# Designing an antibody Fv against excinuclease ABC subunit C

A surface that mixes positive charge with aromatic rings poses a chemical problem. Arginine and lysine offer salt bridges, but burying a charge costs hydration, and a partner must be placed well enough to repay it. Rings offer packing, provided the shapes match. Our target, excinuclease ABC subunit C from Candidatus Nealsonbacteria (possibly a single domain of it), presents both at a site built from helices, strands and loops.

Target sequence: MYYIYILRWKRNNQFYIGYTNDLTRRIKQHKRGGCSELIYYEAYQSEKIARQRERKLKYYGSAWRALKKRIIA

Starting Fv: VH: EVQLVESGGSVVQPGRALRLSCAASGITVSDYDMYWVRQAPGKGLEWLGYISDESGSTYYADSVKGRFTISRDNSKNTLYLQMNSLRIEDTAVYYCAKGLDPALSPFLSMDVWGQGTTVTVSS VL: QSVLTQPRSVSGSPGQSVTISCTGTSSAVGYGFGVSWYQQHPGKAPKFMIYDTSIRPSGVPDRFSGSKSGNTASLIISGLQAEDEADYYCSSQINLVTAVFGGGTQLTVL

This is the structural model for those sequences.
């Protein structure tokens, strides 16, 4: 499985969009800093589709803004 | 100790291609976003683009999009910049840089830099 | 024209404080994105000085600080020393995948 994931930064309520093939390992790496929390992820069987999703969220601000409205109260 | 060493800079004619290398030690290049930045003689820093850590997705400044390609070879722990259709205005020192550990910040920033390699494009 | 505007030069005497400004749009500086600062001595690679607007990486002296107000980020150097004479660049993002540098500021210590 291939994941895109979203962290929320506690310091300033900012967000990080990431991609990984091992969500548990990658979140453990991020949590070493103690500054962020996992708030959302999507899982895909296709690496290509997951990478396309990551690029769409990062490159097209409207895709991220739309997702943010769905997952942030 | 993290070290980045650029190489491959030379004097080339306009319209030619050149590939720059950035050899890394003290890190695994696929664990970090890796960047290229250039500086024309007597000018400021110009951000060129980067390759994303796990996904390997590449992003470019408009000034070089379509002409420059960033890649990496994880078996050699090396970052590359392929420069095609070189122009006189591409004359610069080219730096590679490591992205800041994403555990520290969600933003694009460059914490470790190489010494640079010089590219001169002239007739 | 640079998206991020810095003064071309600033100067100060040893022991004084100086401020280097970096002005951009609300989407680049005022909103959403942190600012980083880089120091460059002649003939040397840039050195990472400040990230996320105000955080010093390990090894940077505490006389270097960063702040932001509105669309302007500031690098403040207190207790100015001769070795602080260098060029200083701010950086921020214009979107999630593109960073830019300011035009640079030459600091002279007189």

All structures here are computer models, and every effect on binding is a prediction made from them, not a measurement. Binder residues carry the label VH or VL, unlabelled residues belong to the target, and numbering runs sequentially along each chain. Each step mutates the working design, the best so far, and is judged against it.

## Step 1: VH E54D, P106R, F107S and VL G32H

VH E54, in CDR-H2, packs against Y19 and T20, hydrogen-bonds to T20 and pairs with R25. In CDR-H3, VH P106 rests on W9 and Y16, and VH F107 on Q14, which VL G32 only grazes.

The set is predicted to be strongly deleterious. The aspartate trades T20 and R25 for Y5, Y16 and R26, while the serine has no stable partner. VH R106 keeps the ring contacts but approaches R26, so repulsion may add to the lost packing.

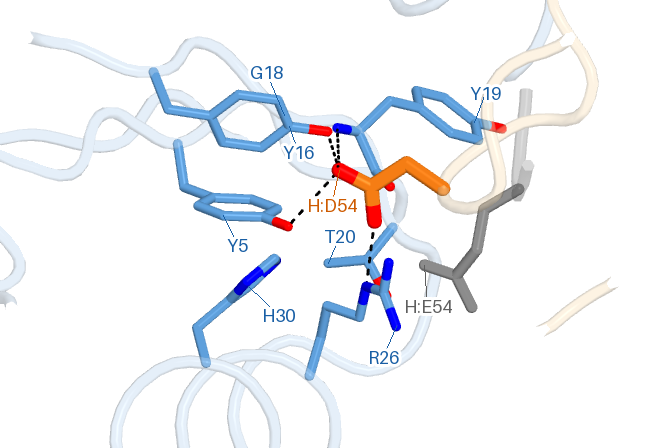
VH E54D near Y5, Y16, Y19 and R26, with the old side chain gray, the new one orange and target residues blue. Here and below, any dashes link polar atoms that lie close in one sampled model; a bond that most other predictions lack is treated as absent in the text.

## Step 2: VH E54D and P102A

The glutamate facing T20 and R25 is again shortened, and VH P102, which lies against Y16 and H30 in CDR-H3, becomes alanine.

This pair is predicted to be strongly deleterious. VH D54 still bonds to T20 and pairs with both R25 and R26, while the alanine loses H30. Salt bridges evidently do not guarantee a good result. Shorter reach or a loop loosened by losing proline could be responsible.

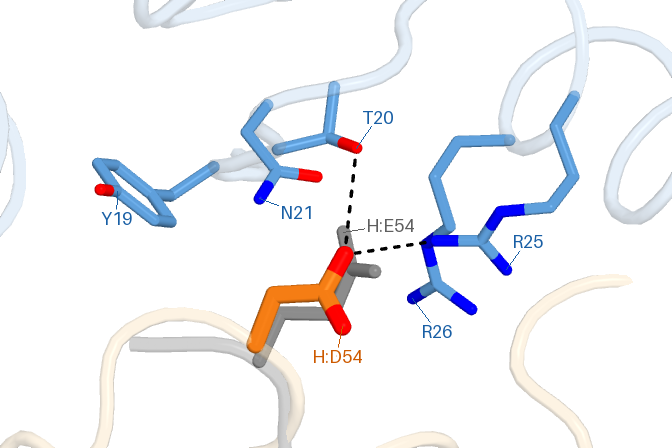
VH E54D beside Y19, T20, R25 and R26.

## Step 3: VH S105N and VL G32A, L96V

VH S105 and VL G32 brush W9 and Q14, respectively. VL L96, in CDR-L3, packs against K58.

The prediction is deleterious. Valine retains K58 and adds I17, and the other new residues remain peripheral. However, VH Y59 leaves R55 and VH P102 loses its packing, suggesting that small substitutions can disturb distant loops.

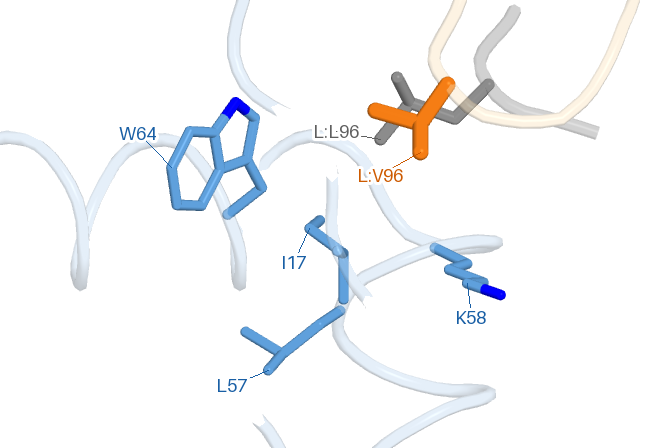
VL L96V with I17 and K58.

## Step 4: VH Y59W and VL L96N

VH Y59, in CDR-H2, lies against R55 and the target's own Y59. Its ring grows, while the leucine on K58 turns polar.

Together these are predicted to be deleterious. Both replacements keep their packing partners, but hydrogen bonds from VH K65 to target Y59 and from VL S54 to R11 disappear. The larger ring may shift the fit, although the mutations cannot be judged separately.

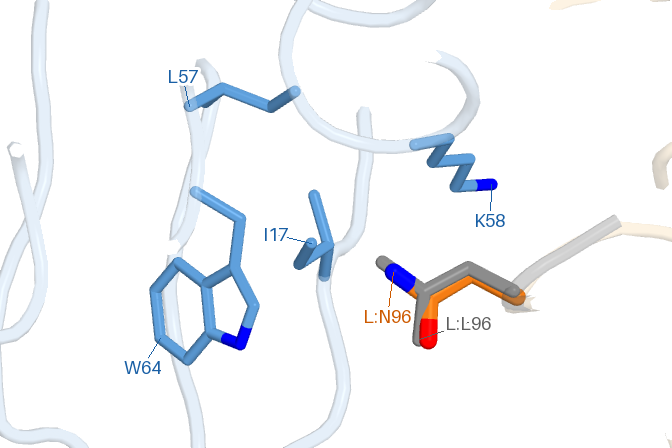
VL L96N near I17 and K58.

## Step 5: VH D53W, S55R, A103I and L104E

VH D53 forms a salt bridge with R26. VH S55 packs on Y19 and hydrogen-bonds to target E54 and, through backbone, to R51. VH A103 touches H30, and VH L104 skims W9.

A deleterious effect is predicted. Tryptophan packs on R26 without neutralizing it, and arginine pairs with E47 but sits close to R51. VH I103 adds Q29 and VH E104 reaches C35, yet VH E54 loses T20 and R25. Making CDR-H2 bulkier and more positive probably suits this basic patch poorly.

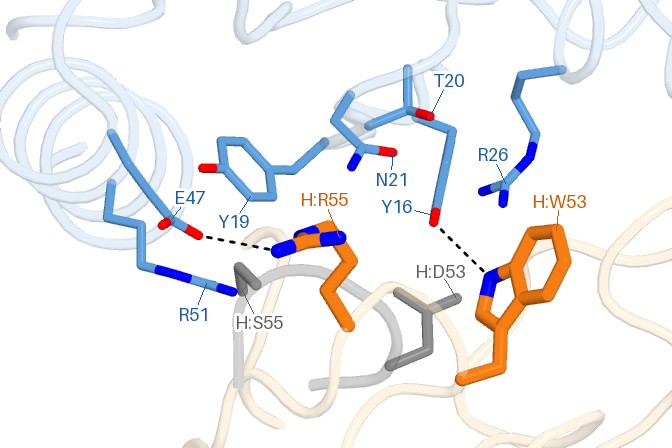
VH S55R and D53W among Y19, R26, E47 and R51.

## Step 6: VH A103L, S105I and VL V97E

Larger hydrophobic residues replace VH A103, on H30, and VH S105, at the edge of W9. VL V97, packed against K58 and target Y59, gains a charge.

The combination is predicted to be strongly deleterious, and the model finds no reliable binding arrangement. Crowding in CDR-H3 or loss of the valine's nonpolar surface is plausible, but there are no trustworthy contacts to check.

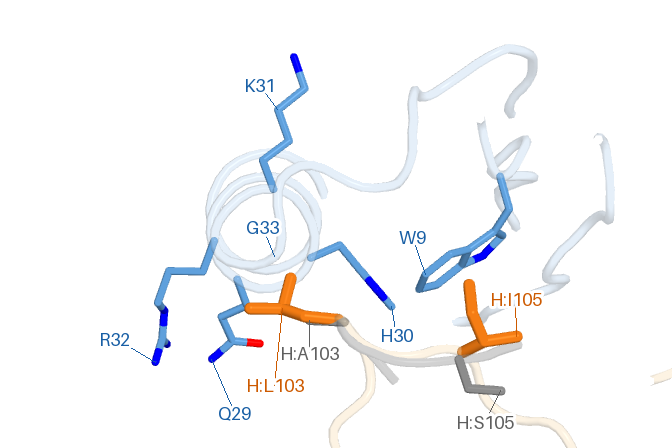
VH A103L and S105I laid onto the earlier design's pose, near W9, H30 and R32.

## Step 7: VH S55N, T58I, P102K and VL G32H

VH S55 contacts Y19, R51 and target E54, and VH T58 makes a backbone hydrogen bond with R55. VH P102 sits on Y16 and H30, with VL G32 just reaching Q14.

Here the prediction is strongly deleterious. Asparagine preserves the serine's contacts and histidine gains a backbone bond with Q14, but isoleucine loses hold of R55. Lysine bonds to Y16 while bringing positive charge near R26, a likely penalty.

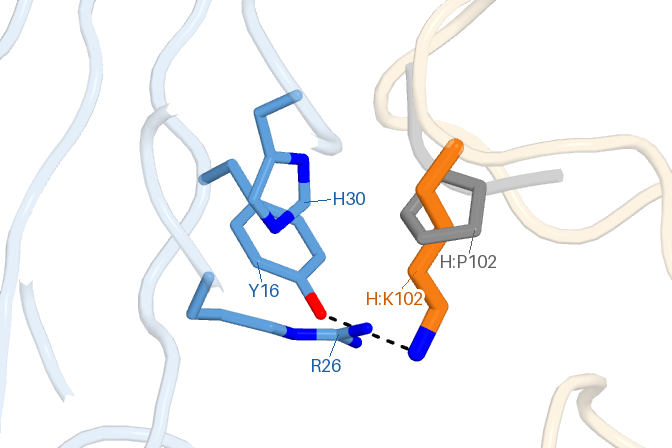
VH P102K with Y16, R26 and H30.

## Step 8: VH D31P, P106A and VL G32N

VH D31 and VL G32, both in first CDRs, lie at the fringe of R26 and Q14, respectively. VH P106 packs on W9 and Y16.

These mutations are predicted to be strongly deleterious, leaving the complex without a dependable placement. Proline restricts a backbone and glycine frees it, so all of them could alter loop shape. Alanine also offers the target's rings less surface.

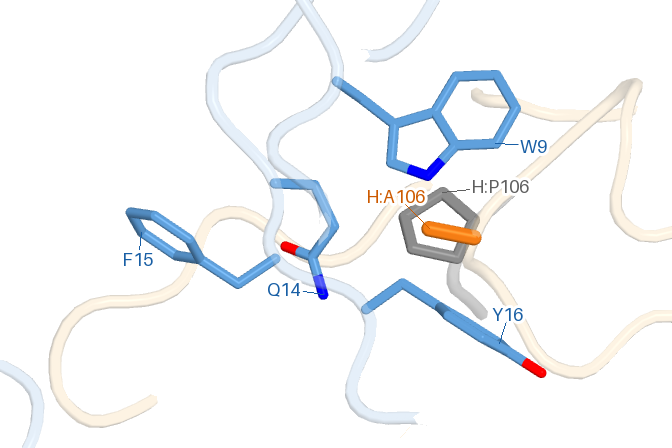
VH P106A beside W9 and Y16.

## Step 9: VH A103K and VL D52E, L96S

VH A103 touches H30 and VL L96 touches K58. In CDR-L2, VL D52 pairs with R11 and hydrogen-bonds to N12.

The result is predicted to be strongly deleterious. Glutamate keeps R11 and exchanges N12 for W9, and serine makes a backbone bond with K58. Lysine now lies against R32, an unpromising neighbour for a cation, and VH E54 again loses T20 and R25. Either change may outweigh the new bonds.

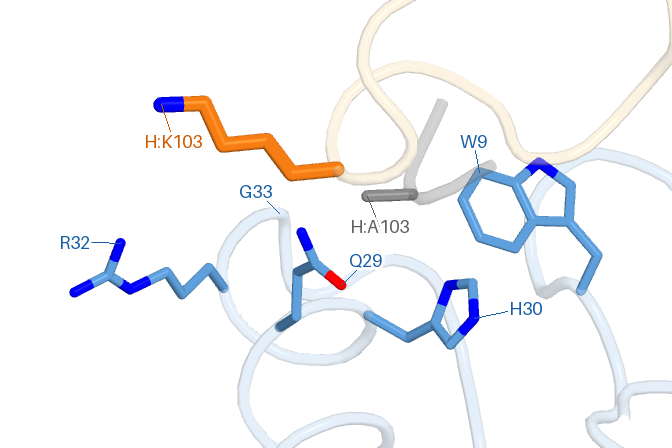
VH A103K near H30 and R32.

## Step 10: VH E54V, S55F, F107Y and VL L96W

Nonpolar residues replace VH E54 and S55, which bond to T20, R25, R51 and target E54. VH F107, on Q14, gains a hydroxyl, and VL L96, on K58, grows into tryptophan.

The prediction is strongly deleterious, with no credible docked structure. Valine cannot form the glutamate's salt bridge, and the new rings may not fit, though neither explanation can be confirmed.

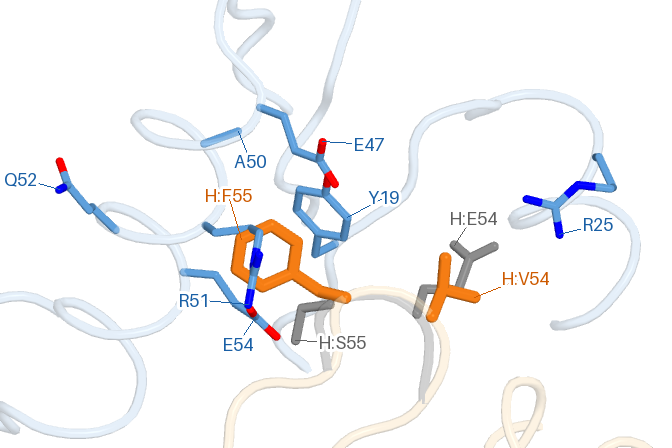
VH S55F and E54V superimposed on the earlier design's pose, near Y19, R25 and R51.

## Step 11: VH E54V, S55G, F107V and VL S54D

Valine again replaces the partner of T20 and R25, while VH S55, on Y19, and VH F107, on Q14, both shrink. VL S54, hydrogen-bonded to R11, becomes acidic.

This set is also predicted to be strongly deleterious, and its placement is uncertain. VH E54V has now fared badly beside both a large and a tiny neighbour, which suggests, without isolating it, that the glutamate matters.

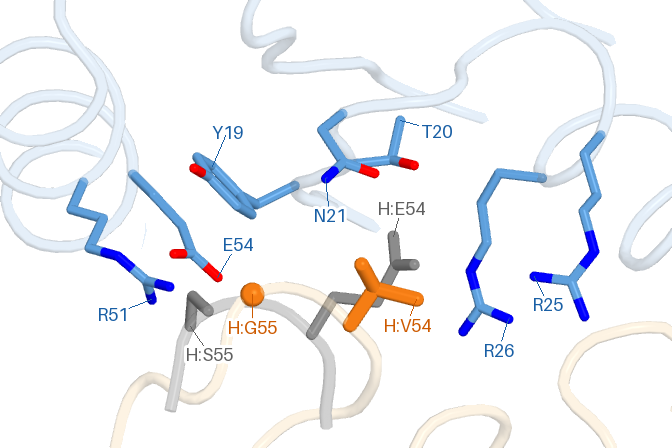
VH E54V and S55G with Y19, T20, R25 and R51.

## Step 12: VH G56L and Y59L

VH G56 has no lasting target contact, whereas VH Y59 packs on R55 and target Y59.

The double mutation is predicted to be strongly deleterious, and no convincing complex emerges. Leucine lacks a flat face to lay against arginine and tyrosine. The glycine may also permit a turn that CDR-H2 needs.

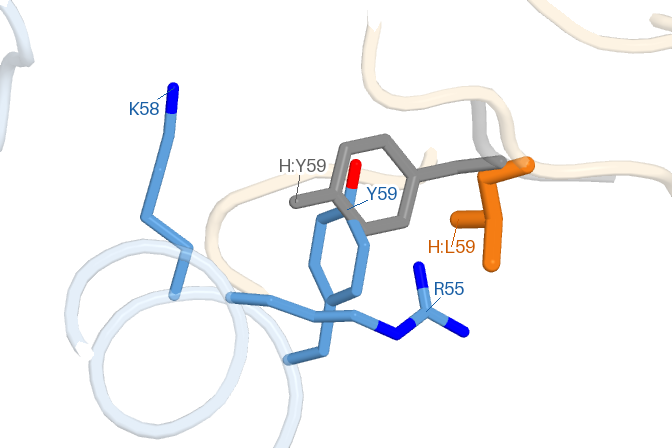
VH Y59L near the target's R55, K58 and Y59.

## Step 13: VH S57D, L104V and VL L96Q

VH S57 barely reaches target E54, and VH L104 barely reaches W9. VL L96 offers K58 only packing.

This combination is predicted to be beneficial and becomes the working design. Aspartate forms a salt bridge with R51, despite the nearby target E54. Glutamine packs on Y16, I17 and K58, bonds to the I17 backbone, and makes a main-chain bond with K58. Valine stays marginal. The new charge pair and the amide's hold on the strand are both plausible sources of the gain.

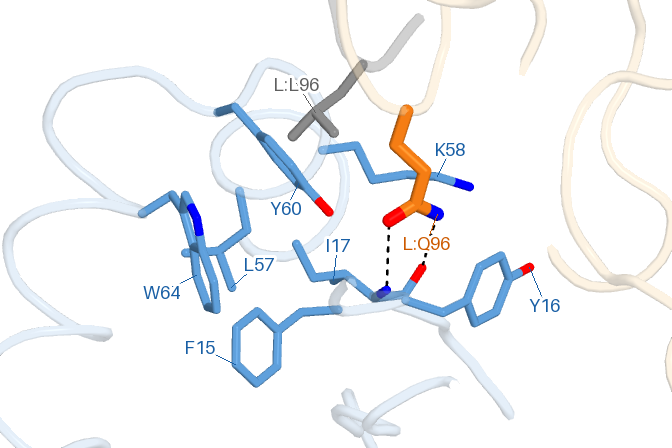
VL L96Q among Y16, I17, K58 and Y60.

## Step 14: VH S52D and VL Y31F

VH S52 sits at the edge of K58, and VL Y31 makes a backbone hydrogen bond with Q14.

A beneficial effect is predicted, and both mutations are carried forward. Aspartate pairs with K58, while phenylalanine only brushes Q14. The salt bridge is the likelier explanation, although it is not tested alone.

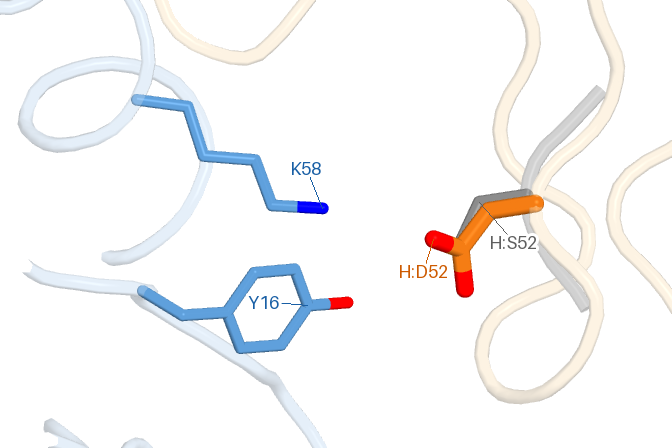
VH S52D with Y16 and K58.

## Step 15: VH E54Q, D101Y, P102Y and VL V97W

In the working design, VH E54 bonds to T20 and pairs with R25 and R26, and VH D101 pairs with R32. VH P102 packs on Q29 and makes a backbone bond with H30. VL V97 rests on K58 and target Y59.

The set is predicted to be strongly deleterious, and the model cannot settle on a binding mode. Removing acids that face arginines while adding bulky rings probably harms both charge and shape complementarity.

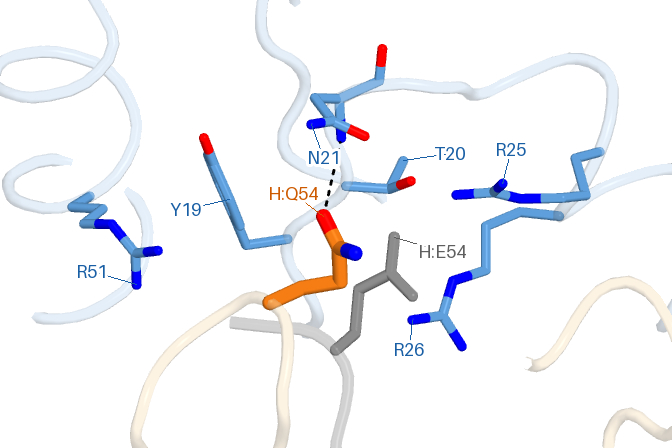
VH E54Q near T20, R25 and R26.

## Step 16: VH S55R, P102L and VL G32S

VH S55 contacts Y19 and R51, VH P102 contacts Q29 and H30, and VL G32 grazes N12 and Q14.

The outcome is predicted to be strongly deleterious. As in step 5, arginine finds E47 at the price of approaching R51. Leucine packs on Q29 and H30 but lacks the backbone bond, and serine stays peripheral. VH D52 also loses K58 and VH Y59 loses R55, so the damage appears to spread along CDR-H2.

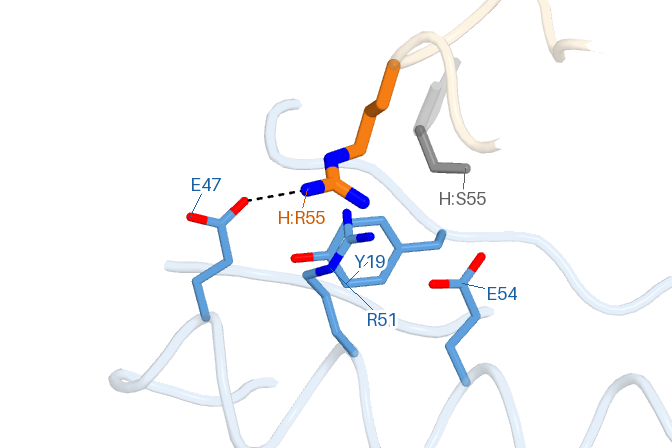
VH S55R with Y19, E47 and R51.

## Step 17: VL P57E, I94L, Q96N and T98V

VL P57, I94 and T98 have no persistent target contacts. VL Q96 packs on Y16, I17, K58 and Y60 and bonds to the backbones of I17 and K58.

These mutations are predicted to be beneficial, and all enter the working design. Asparagine keeps those bonds and adds the F15 backbone, while the other new residues stay off the target. VL N95 gains a bond to the target Y59 backbone, though VH D52 loses K58 and lies near target E54.

The shorter amide may fit the strand better. It makes no such bonds in step 4, so its value probably depends on its surroundings.

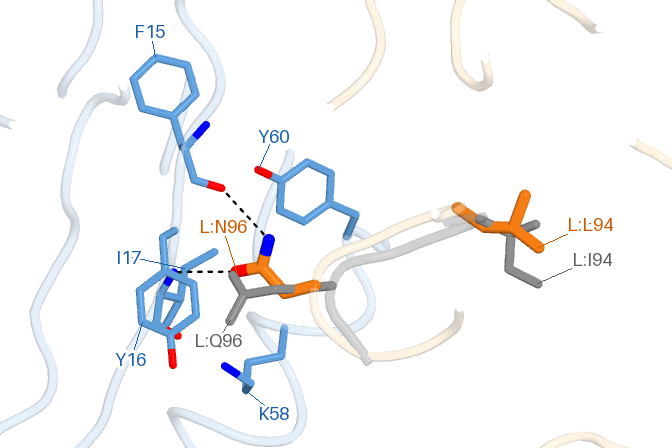
VL Q96N and I94L near F15, Y16, I17 and K58.

## Step 18: VL I55E and N96I

VL I55, in CDR-L2, packs against R11. VL N96 bonds to the backbones of F15, I17 and K58.

The pair is predicted to be strongly deleterious. Glutamate packs on R11 without forming a salt bridge. Isoleucine keeps the main-chain bond to K58, but its side chain cannot hydrogen-bond to the strand, a probable cost. VH T58 and Y59 also lose R55.

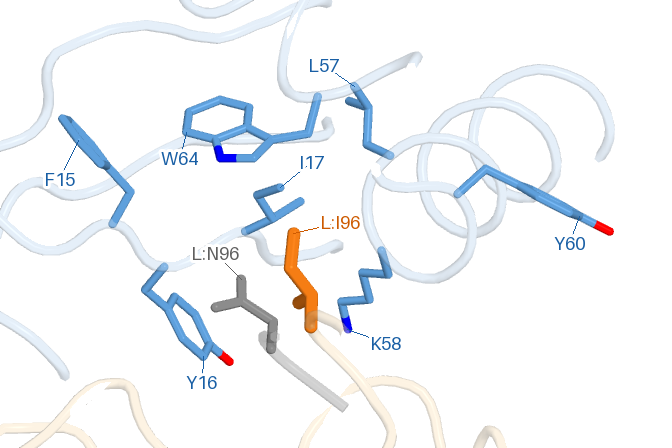
VL N96I with F15, I17 and K58.

## What this target wants from a binder

The best design is that of step 17, carrying VH S52D, S57D and L104V with VL Y31F, P57E, I94L, L96N and T98V. Its modelled interface is confident, and it is predicted to bind far better than the starting Fv.

Final Fv: VH: EVQLVESGGSVVQPGRALRLSCAASGITVSDYDMYWVRQAPGKGLEWLGYIDDESGDTYYADSVKGRFTISRDNSKNTLYLQMNSLRIEDTAVYYCAKGLDPAVSPFLSMDVWGQGTTVTVSS VL: QSVLTQPRSVSGSPGQSVTISCTGTSSAVGFGFGVSWYQQHPGKAPKFMIYDTSIRESGVPDRFSGSKSGNTASLIISGLQAEDEADYYCSSQLNNVVAVFGGGTQLTVL

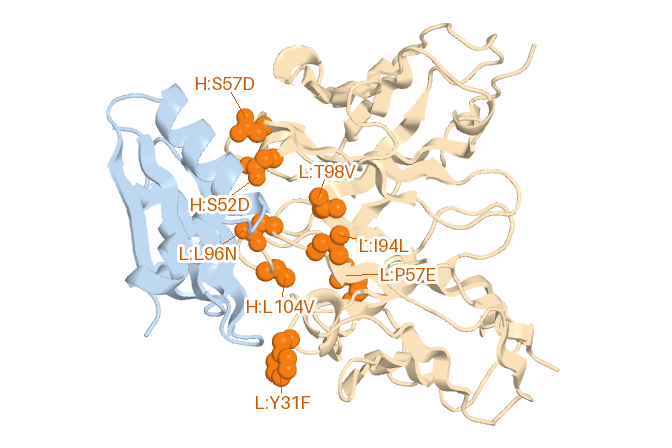
The final complex, with the target pale blue, the binder pale orange and side chains that differ from the start as orange spheres.

Because mutations always come in groups, each preference is an inference. The predictions favor an acidic CDR-H2 facing the helical arginines: VH D53 at R26, VH E54 at R25 and R26, and VH D57 at R51 and R55. VH D52 arrives with an improvement, but its salt bridge does not persist. Alongside these, a small VH S55 suits Y19, and VH T58 and Y59 hold R55.

In CDR-H3, the predictions favor keeping VH P102 and a small A103 against the helix, with VH P106 and F107 on W9 and Y16. They favor an amide at VL 96 that can reach the strand backbone at F15 and I17, a compact nonpolar VL V97 on K58 and target Y59, and VL D52, S54 and I55 around R11.

The changes to avoid, on these predictions, are new positive charge near R26, R32 or R51, replacement of VH E54, loss of the CDR-H3 prolines or loop glycines, and extra bulk where small residues already fit.